Designing a minibinder against Corallincola FliJ: chemistry at a two-helix site

The target here is the flagellar protein FliJ from Corallincola, and the site is formed by two helices and the glycine-containing loop between them. The chemical problem is that it is mixed. Leucines, valines, phenylalanines and tyrosines offer a greasy, aromatic surface, but glutamines, arginines and an aspartate sit among them. A binder has to cover the greasy part without stranding the polar groups. The binder is an 89-residue helical minibinder. Structures and outcomes alike are computed, not measured: each effect on binding is a prediction, taken from how a structure prediction model judged the interface.

Target sequence: MAKIEQLLLVAKLAEEEEQQAARLLKQAADRVMAEEQQETLLQQYRFDYLHQLRSRGNGGMGSAVYIQFQQFLERLDGVIVGQQQKISEARRAQIERKAQWDRSRQKRNAIDLLIEKSKAAKALKESRLEQKQADEFSSQQLVRRLMSARNS
Starting binder sequence: DDEEAKKALIDLGKDWKKAAKDASEKDIENILFNTRFAKKFAEILAGLNSDDPDMKKLYKIVNKQYDELEEEIEDKLKKKKKKEKKKKR

Predicted complex (target, then binder):
Amino acid sequence: MAKIEQLLLVAKLAEEEEQQAARLLKQAADRVMAEEQQETLLQQYRFDYLHQLRSRGNGGMGSAVYIQFQQFLERLDGVIVGQQQKISEARRAQIERKAQWDRSRQKRNAIDLLIEKSKAAKALKESRLEQKQADEFSSQQLVRRLMSARNS
Amino acid sequence: DDEEAKKALIDLGKDWKKAAKDASEKDIENILFNTRFAKKFAEILAGLNSDDPDMKKLYKIVNKQYDELEEEIEDKLKKKKKKEKKKKR
């Protein structure tokens, strides 16, 4: 068994590593939420635009105005596709941070288990030593009694 | 491309300003509707580019240009309605 002091140092370093991985995972999760909120804004804007357009009766629009209108809609849809790509990228980064955190947590758990096994082995060894010392004391008391009975 | 999107919005605004010069009252109203939504769109794009100060600034400039265009088109619509009222008297 490795010395308990050495295992405690390794555990402290592993705990710090796991805490840093957790912070990075939270940052990645916050990024995903922010990017999803931006898509929600864009989709609401698109819905509002098209809804108000329908209420205005777009069939009365001149052909030049209609063409410019279609160009604007194409730009809006392009921005939405770009935002969806940003969300996909952020989700992939979050998955990678989750895997990093999982690995660091598994490492920390393995070290904690080794520490518990080392503590249990030390405690058992100390209990066996205490029992051995008590048995030796009782044997010495018996020898002393037997020697005293002889002199009488 | 963000530079192409900015240029397209500026060019679109110029096209709407030109179209409004001799447009009917209904066409001016439709151009005003589109101008107001393009102004909001430029504001959203500035917010989406908060990580890129140069692009954020450019979309804020586009937003201001659309605000000025909105005022011009509103004035033209008001004049058009006033002229139609006088012809009916």
């Amino acid at each position: 068994m490795a010395k308990i002091e050495q295992l405690l140092l390794v555990a402290k370093l592993a705990e710090e590593e796991e805490q840093q991985a957790a912070r990075l995972l939270k940052q990645a999760a916050d990024r995903v939420m922010a990017e999803e909120q931006q898509e929600t804004l864009l989709q609401q804007y698109r819905f509002d635009y098209l809804h108000q357009l329908r209420s205005r009766g777009n069939g009365g629009m001149g052909s030049a105005v209609y063409i410019q209108f279609q160009q604007f809609l194409e730009r809006l849809d392009g921005v939405i596709v770009g935002q969806q790509q940003k969300i996909s990228e952020a989700r992939r980064a979050q998955i990678e941070r989750k895997a990093q955190w999982d690995r660091s947590r598994q490492k920390r758990n393995a070290i904690d288990l080794l520490i518990e096994k080392s503590k249990a082995a030390k405690a058992l060894k100390e209990s066996r030593l205490e029992q051995k010392q008590a048995d030796e004391f009782s044997s010495q008391q018996l020898v002393r009694r037997l020697m005293s009975a002889r002199n009488s | 491309d963000d530079e192409e999107a900015k240029k397209a919005l500026i060019d679109l605004g110029k096209d709407w300003k030109k179209a409004a010069k001799d447009a009917s009252e209904k066409d001016i109203e439709n151009i005003l509707f589109n101008t107001r939504f393009a102004k909001k769109f430029a504001e959203i794009l500035a917010g989406l580019n908060s990580d890129d100060p140069d692009m954020k600034k450019l979309y804020k400039i586009v937003n201001k240009q659309y605000d000025e265009l909105e005022e011009e088109i509103e004035d033209k619509l008001k004049k058009k309605k006033k002229k139609e009222k006088k012809k009916k008297r």

In the starting model, the binder's helix 2 does most of the work. F37 and F41 lie against target residues including Y45, Y49, F72 and L76, while I31 covers V65 and F33 reaches Y49, Q52 and R56. N30 hydrogen-bonds to R56, N34 to Y49. Helix 1 adds L12 and W16 around Q68 and F72. Each candidate below is compared with the template, meaning the best design so far.

The first candidate is L48->F. L48 is near the far end of binder helix 2, where it rests on the target's Q38 and nothing else. The predicted effect is positive, and F48 joins the template. The new ring covers L41 and L42 as well as Q38, and the residue's backbone now hydrogen-bonds to Q38. The likely reason is size: a larger hydrophobic side chain covers more of a greasy patch.

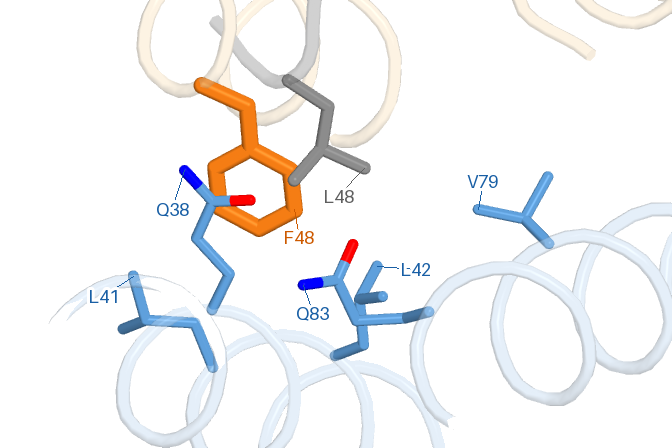
L48->F near target residues Q38, L41 and L42, with the old side chain in gray, the new one in orange and the target's residues in blue. In every panel, a dashed line is a polar contact in that particular model; the discussion ignores those that don't recur across predictions.

Next comes F48->Y, which keeps the ring at that position and adds a hydroxyl. In the template, F48 covers Q38, L41 and L42. For this candidate the predicted effect is negative, so F48 stays. Y48 still touches Q38 but leaves both leucines, turning to Q83 and K86, with hydrogen bonds to each. Presumably the polar contacts don't repay the lost hydrophobic ones.

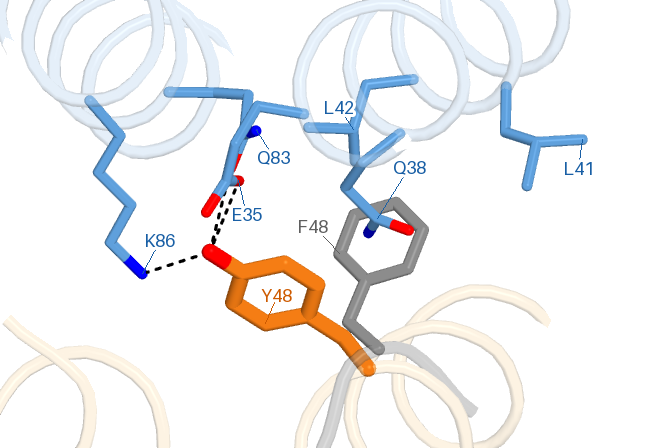
F48->Y, with target residues Q38, L41, L42, Q83 and K86.

Now three edits at once: A19->R + F37->I + A38->L. A19 has only a marginal contact with Q68. F37 is central, packed among Y45, D48, Y49 and Q52 with a backbone hydrogen bond to Y45, and A38 sits on F72. The predicted effect is strongly negative, and the template is unchanged. The model places none of the three new side chains reliably, so there are no contacts to reason from. Losing the aromatic ring at 37 is a plausible contributor, but the edits can't be separated.

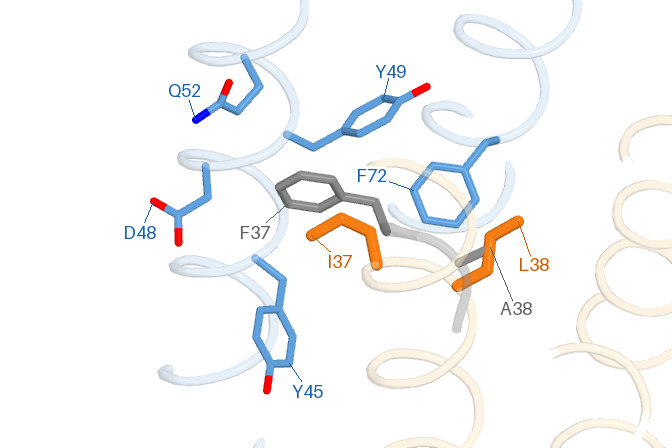
F37->I and A38->L, with target residues Y45, D48, Y49, Q52 and F72.

D15->N + N34->L changes one residue on each of the first two binder helices. D15 makes a backbone hydrogen bond to Q68, and N34 hydrogen-bonds to Y49. The prediction moves in the positive direction, and both edits are carried forward. L34 now packs against Y49, Q68, F69 and F72, while N15 is left with only slight contact to Q68 and Q71. E29 also loses its backbone hydrogen bond to R56. A greasy side chain among aromatic rings probably helps, though the pair was never split, so L34 can't take sole credit.

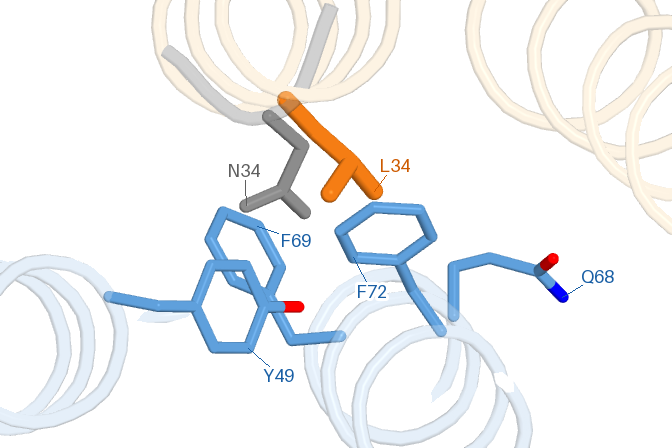
N34->L, with target residues Y49, Q68, F69 and F72.

The template now holds F48, N15 and L34. On it, the next candidate makes E4->H + L9->N + L45->I. E4 has no steady contact with the target, L9 packs on F72, and L45 only grazes V79. The predicted effect is neutral, and none of the three is kept. N9 loses F72, and so does the unedited L12; I45 makes light contact with L42 and V79. The contacts don't explain why those losses cost nothing overall.

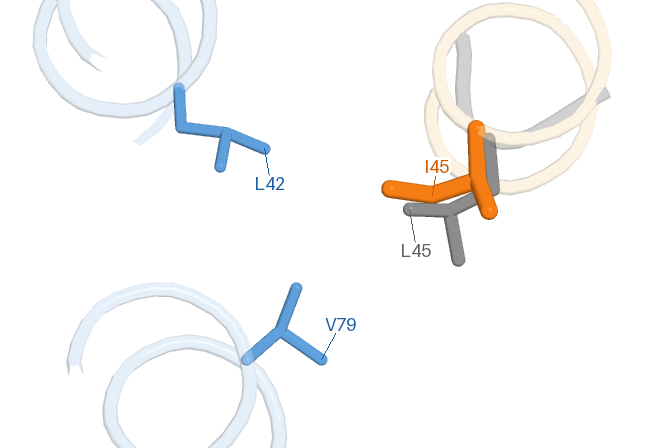
L45->I, with target residues L42 and V79.

L12->F enlarges a helix 1 side chain that packs on F72. Taken alone, this edit has no clear predicted effect, and L12 remains. F12 merely brushes Q68, and the neighboring W16 lets go of both Q68 and F72. In exchange, E4 forms a salt bridge with R75, K7 also packs there, and A8 reaches F72. A fair inference is that the larger ring crowds W16, so that gains and losses roughly cancel.

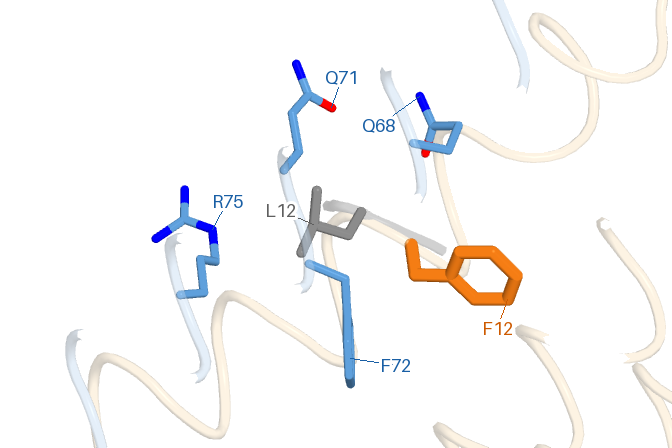
L12->F, with target residues Q68, Q71, F72 and R75.

F41->K puts a positive charge on the middle of helix 2. The template's F41 sits in a pocket lined by Y45, F72, L76 and V79. The predicted effect is strongly negative, and F41 stays. K41 still lies along Y45 and F72 but no longer reaches L76 or V79. A charged group is costly to bury among hydrophobic residues, which is probably the main problem.

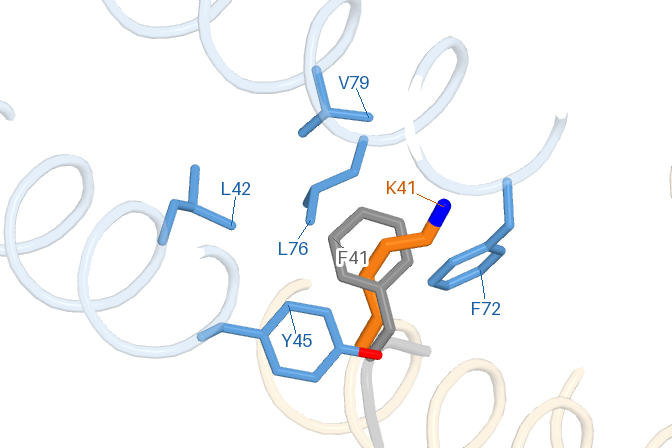
F41->K, with target residues L42, Y45, F72, L76 and V79.

The next candidate swaps hydrophobic residues for other hydrophobic ones: L34->F + F41->M + F48->L. L34 touches Y49, Q68, F69 and F72; F41 fills the pocket just described; F48 covers Q38, L41 and L42. Greasy character is preserved throughout, yet the prediction is strongly negative, and the template stands. F34 shifts toward Q52, L53 and R56, giving up Q68 and F72. M41 loses V79, and L48 keeps only L41. This suggests that shape matters as well as greasiness, although no single swap can be blamed.

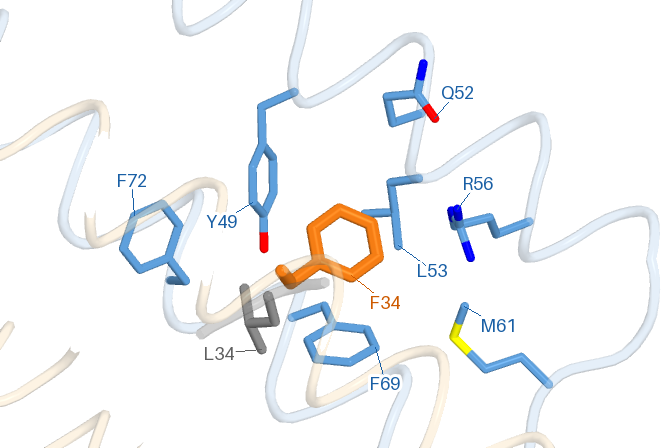
L34->F, with target residues Y49, Q52, L53, R56, F69 and F72.

N15->Q + D27->S + F48->Y brings the tyrosine back in new company. N15 has slight contact with Q68 and Q71. D27, early in helix 2, hydrogen-bonds through its side chain to the backbone of G62 in the target's loop and packs on V65. F48 lies on Q38, L41 and L42. Again the predicted effect is strongly negative, and nothing is kept. None of the new side chains has a dependable position in the model, so the contacts can't say which edit does the damage. For Y48, at least, the result agrees with its earlier negative one.

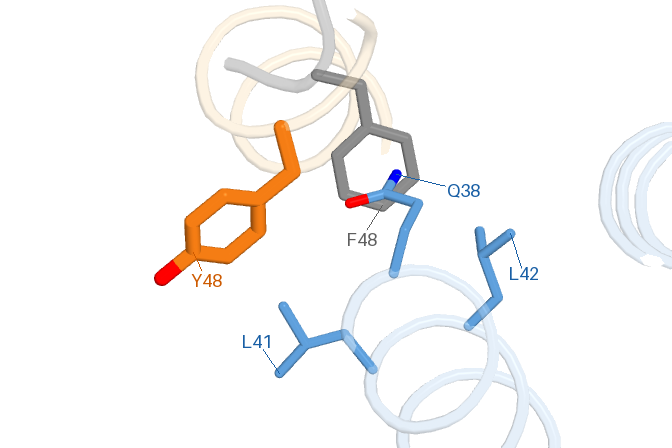
F48->Y, with target residues Q38, L41 and L42.

With N15->R + D27->A, position 15 gains a charge while position 27 loses one. N15 still has only its light touch on Q68 and Q71, and D27 its hydrogen bond to the G62 backbone. The prediction falls sharply, a strongly negative effect, and both original residues stay. R15 touches the same two glutamines just as lightly. A27 can't make the hydrogen bond and hardly meets V65, which I31 also leaves. Losing D27's polar group is the likelier cause, but R15 came with it.

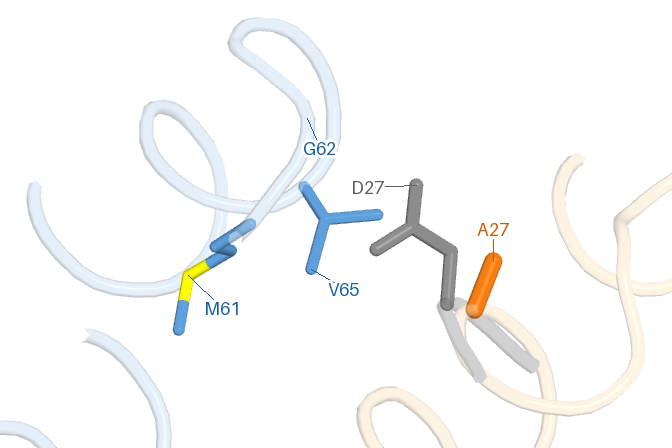
D27->A, with target residues M61, G62 and V65.

D27->S + I31->L + L34->M makes milder changes along the same stretch of helix 2. D27 has the contacts given above, I31 packs on V65, and L34 sits among Y49, Q68, F69 and F72. Mild or not, the predicted effect is strongly negative, and the template holds. S27 loses the bond to G62, L31 still packs on V65, and M34 keeps Q68 and F69 but not Y49 or F72. Serine is polar but shorter than aspartate, which may be why it falls short, with M34 possibly adding to the loss.

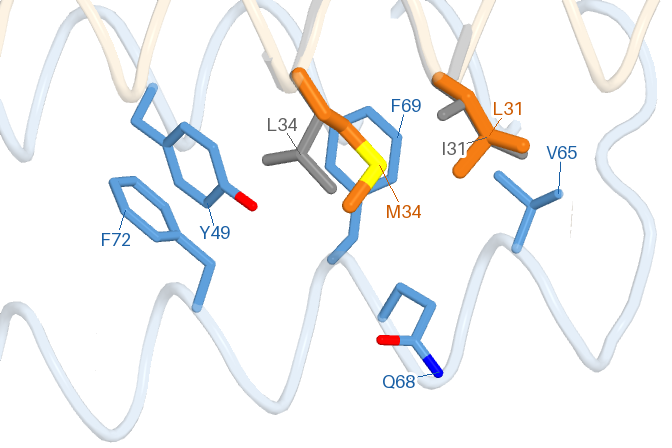
I31->L and L34->M, with target residues Y49, V65, Q68, F69 and F72.

I31->T + F33->G trims two side chains. I31 packs on V65, and F33 spans Q52, R56 and F69. The predicted effect is negative, and strongly so; both residues remain. T31 and G33 are left with marginal contacts to V65 and R56, and K26 loses its hydrogen bond to the backbone of G59. A new salt bridge from D11 to R75 doesn't make up for this. Glycine has no side chain to cover anything, so lost hydrophobic contact is the simplest reading.

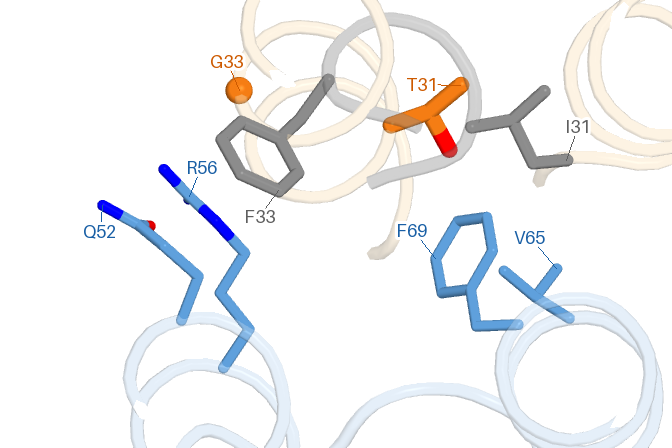
I31->T and F33->G, with target residues Q52, R56, V65 and F69.

A38->M is a single edit at a small residue resting on F72. Methionine is greasy and flexible, so it might seem an easy gain. Here the predicted effect is negative, and A38 stays. M38 does pack on F72, but W16 loses F72, N30 loses F69 and L34 loses Q68. The added bulk probably disturbs its neighbors, and a new salt bridge from D2 to K86 doesn't compensate.

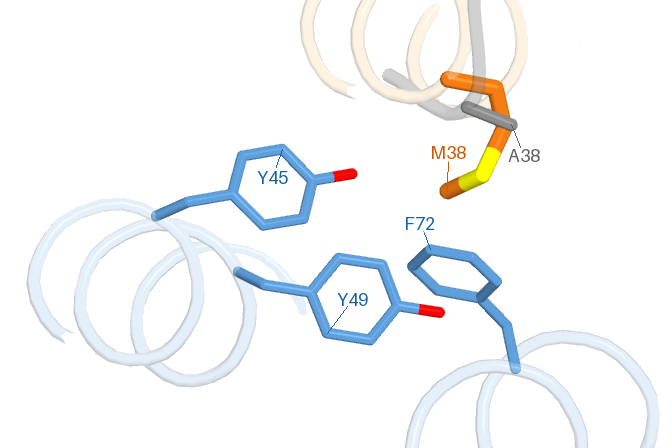
A38->M, with target residues Y45, Y49 and F72.

F41->N returns to the pocket formed by Y45, F72, L76 and V79, this time with a small, polar, uncharged side chain. The prediction is strongly negative, and F41 is retained. N41 has no reliable placement, so its contacts can't be read. Still, alongside the lysine result, it suggests that polarity here is costly even without charge.

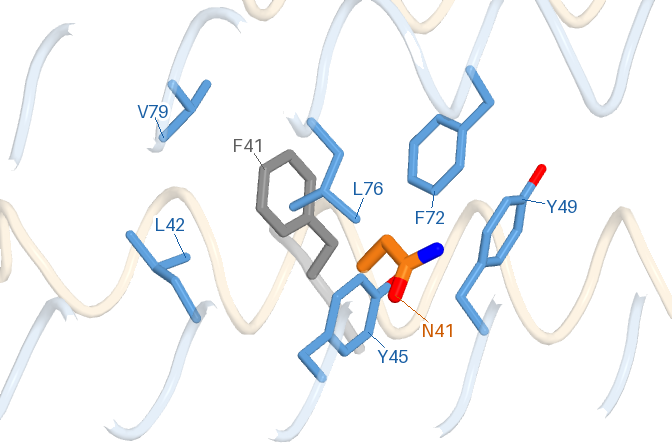
F41->N laid onto the earlier design's pose, with target residues Y45, F72, L76 and V79.

L12->F + W16->Y + F33->V reworks the aromatic residues. L12 packs on F72; W16 hydrogen-bonds to Q68 and packs on Q68 and F72; F33 covers Q52, R56 and F69. The predicted effect is positive, and all three edits enter the template. F12 now packs on Q71, F72 and R75, Y16 keeps Q68, and V33 keeps only Q52. A smaller ring at 16 may leave room for F12, which did nothing clear by itself. The share owed to each edit is unknown.

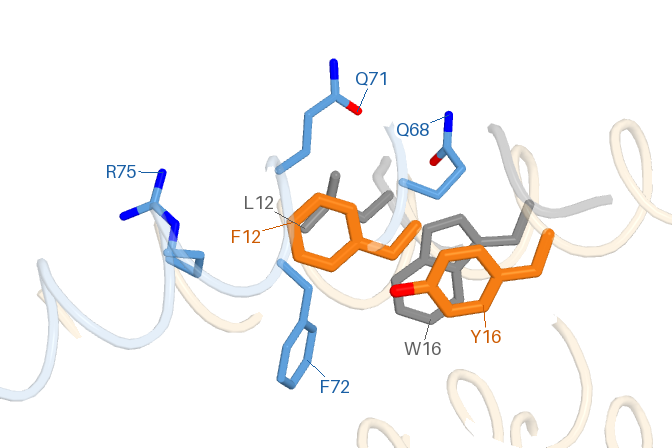
L12->F and W16->Y, with target residues Q68, Q71, F72 and R75.

K26->V + K56->N removes two lysines. K26 hydrogen-bonds to the backbone of G59 near the target's loop, while K56, on helix 3, has no steady contact. The predicted effect is flat, and neither edit is adopted. V26 only skims G59 and G60. The lost hydrogen bond may be worth little, or K56->N may offset it; the contacts don't settle this.

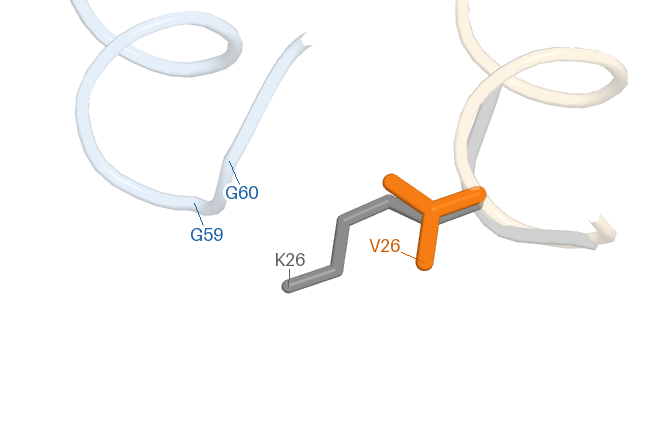
K26->V, with target residues G59 and G60.

The best design is therefore the start plus L48->F, D15->N, N34->L, L12->F, W16->Y and F33->V. Against the starting design its predicted effect is strongly positive, and the model is confident of the interface.

Final binder sequence: DDEEAKKALIDFGKNYKKAAKDASEKDIENILVLTRFAKKFAEILAGFNSDDPDMKKLYKIVNKQYDELEEEIEDKLKKKKKKEKKKKR

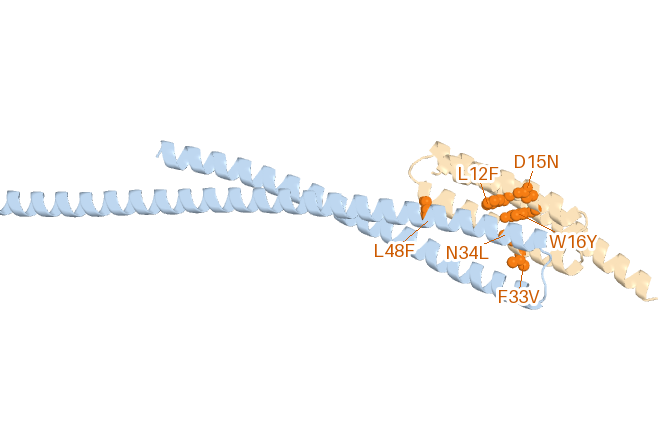
The whole final complex, with the target in pale blue, the binder in pale orange and the side chains that differ from the start as orange spheres.

What does this target want from a binder? The predictions favor a helix with a greasy, well-fitted face. Position 41 is the clearest case: phenylalanine suits the pocket of Y45, F72, L76 and V79, while lysine and asparagine each fail there on their own. Position 48 favors phenylalanine over leucine or tyrosine, because it covers L41 and L42 along with Q38. Position 38 should stay small, since methionine alone is unfavorable.

Other lessons are less certain because edits came together. Leucine at 34 looks well matched to Y49, Q68, F69 and F72, and phenylalanine at 37 looks worth keeping beside Y45 and Y49. Aspartate at 27 seems valuable for its hydrogen bond to the G62 backbone, as every candidate without it does much worse. Isoleucine at 31 suits V65. Position 33 accepts valine in the best design, whereas glycine appears in a poor one. On helix 1, phenylalanine at 12 seems to need the right neighbors, perhaps tyrosine at 16. What the predictions advise against is polar or charged groups in the greasy pocket, extra bulk where the helices sit close, and judging an edit by its count of new polar contacts.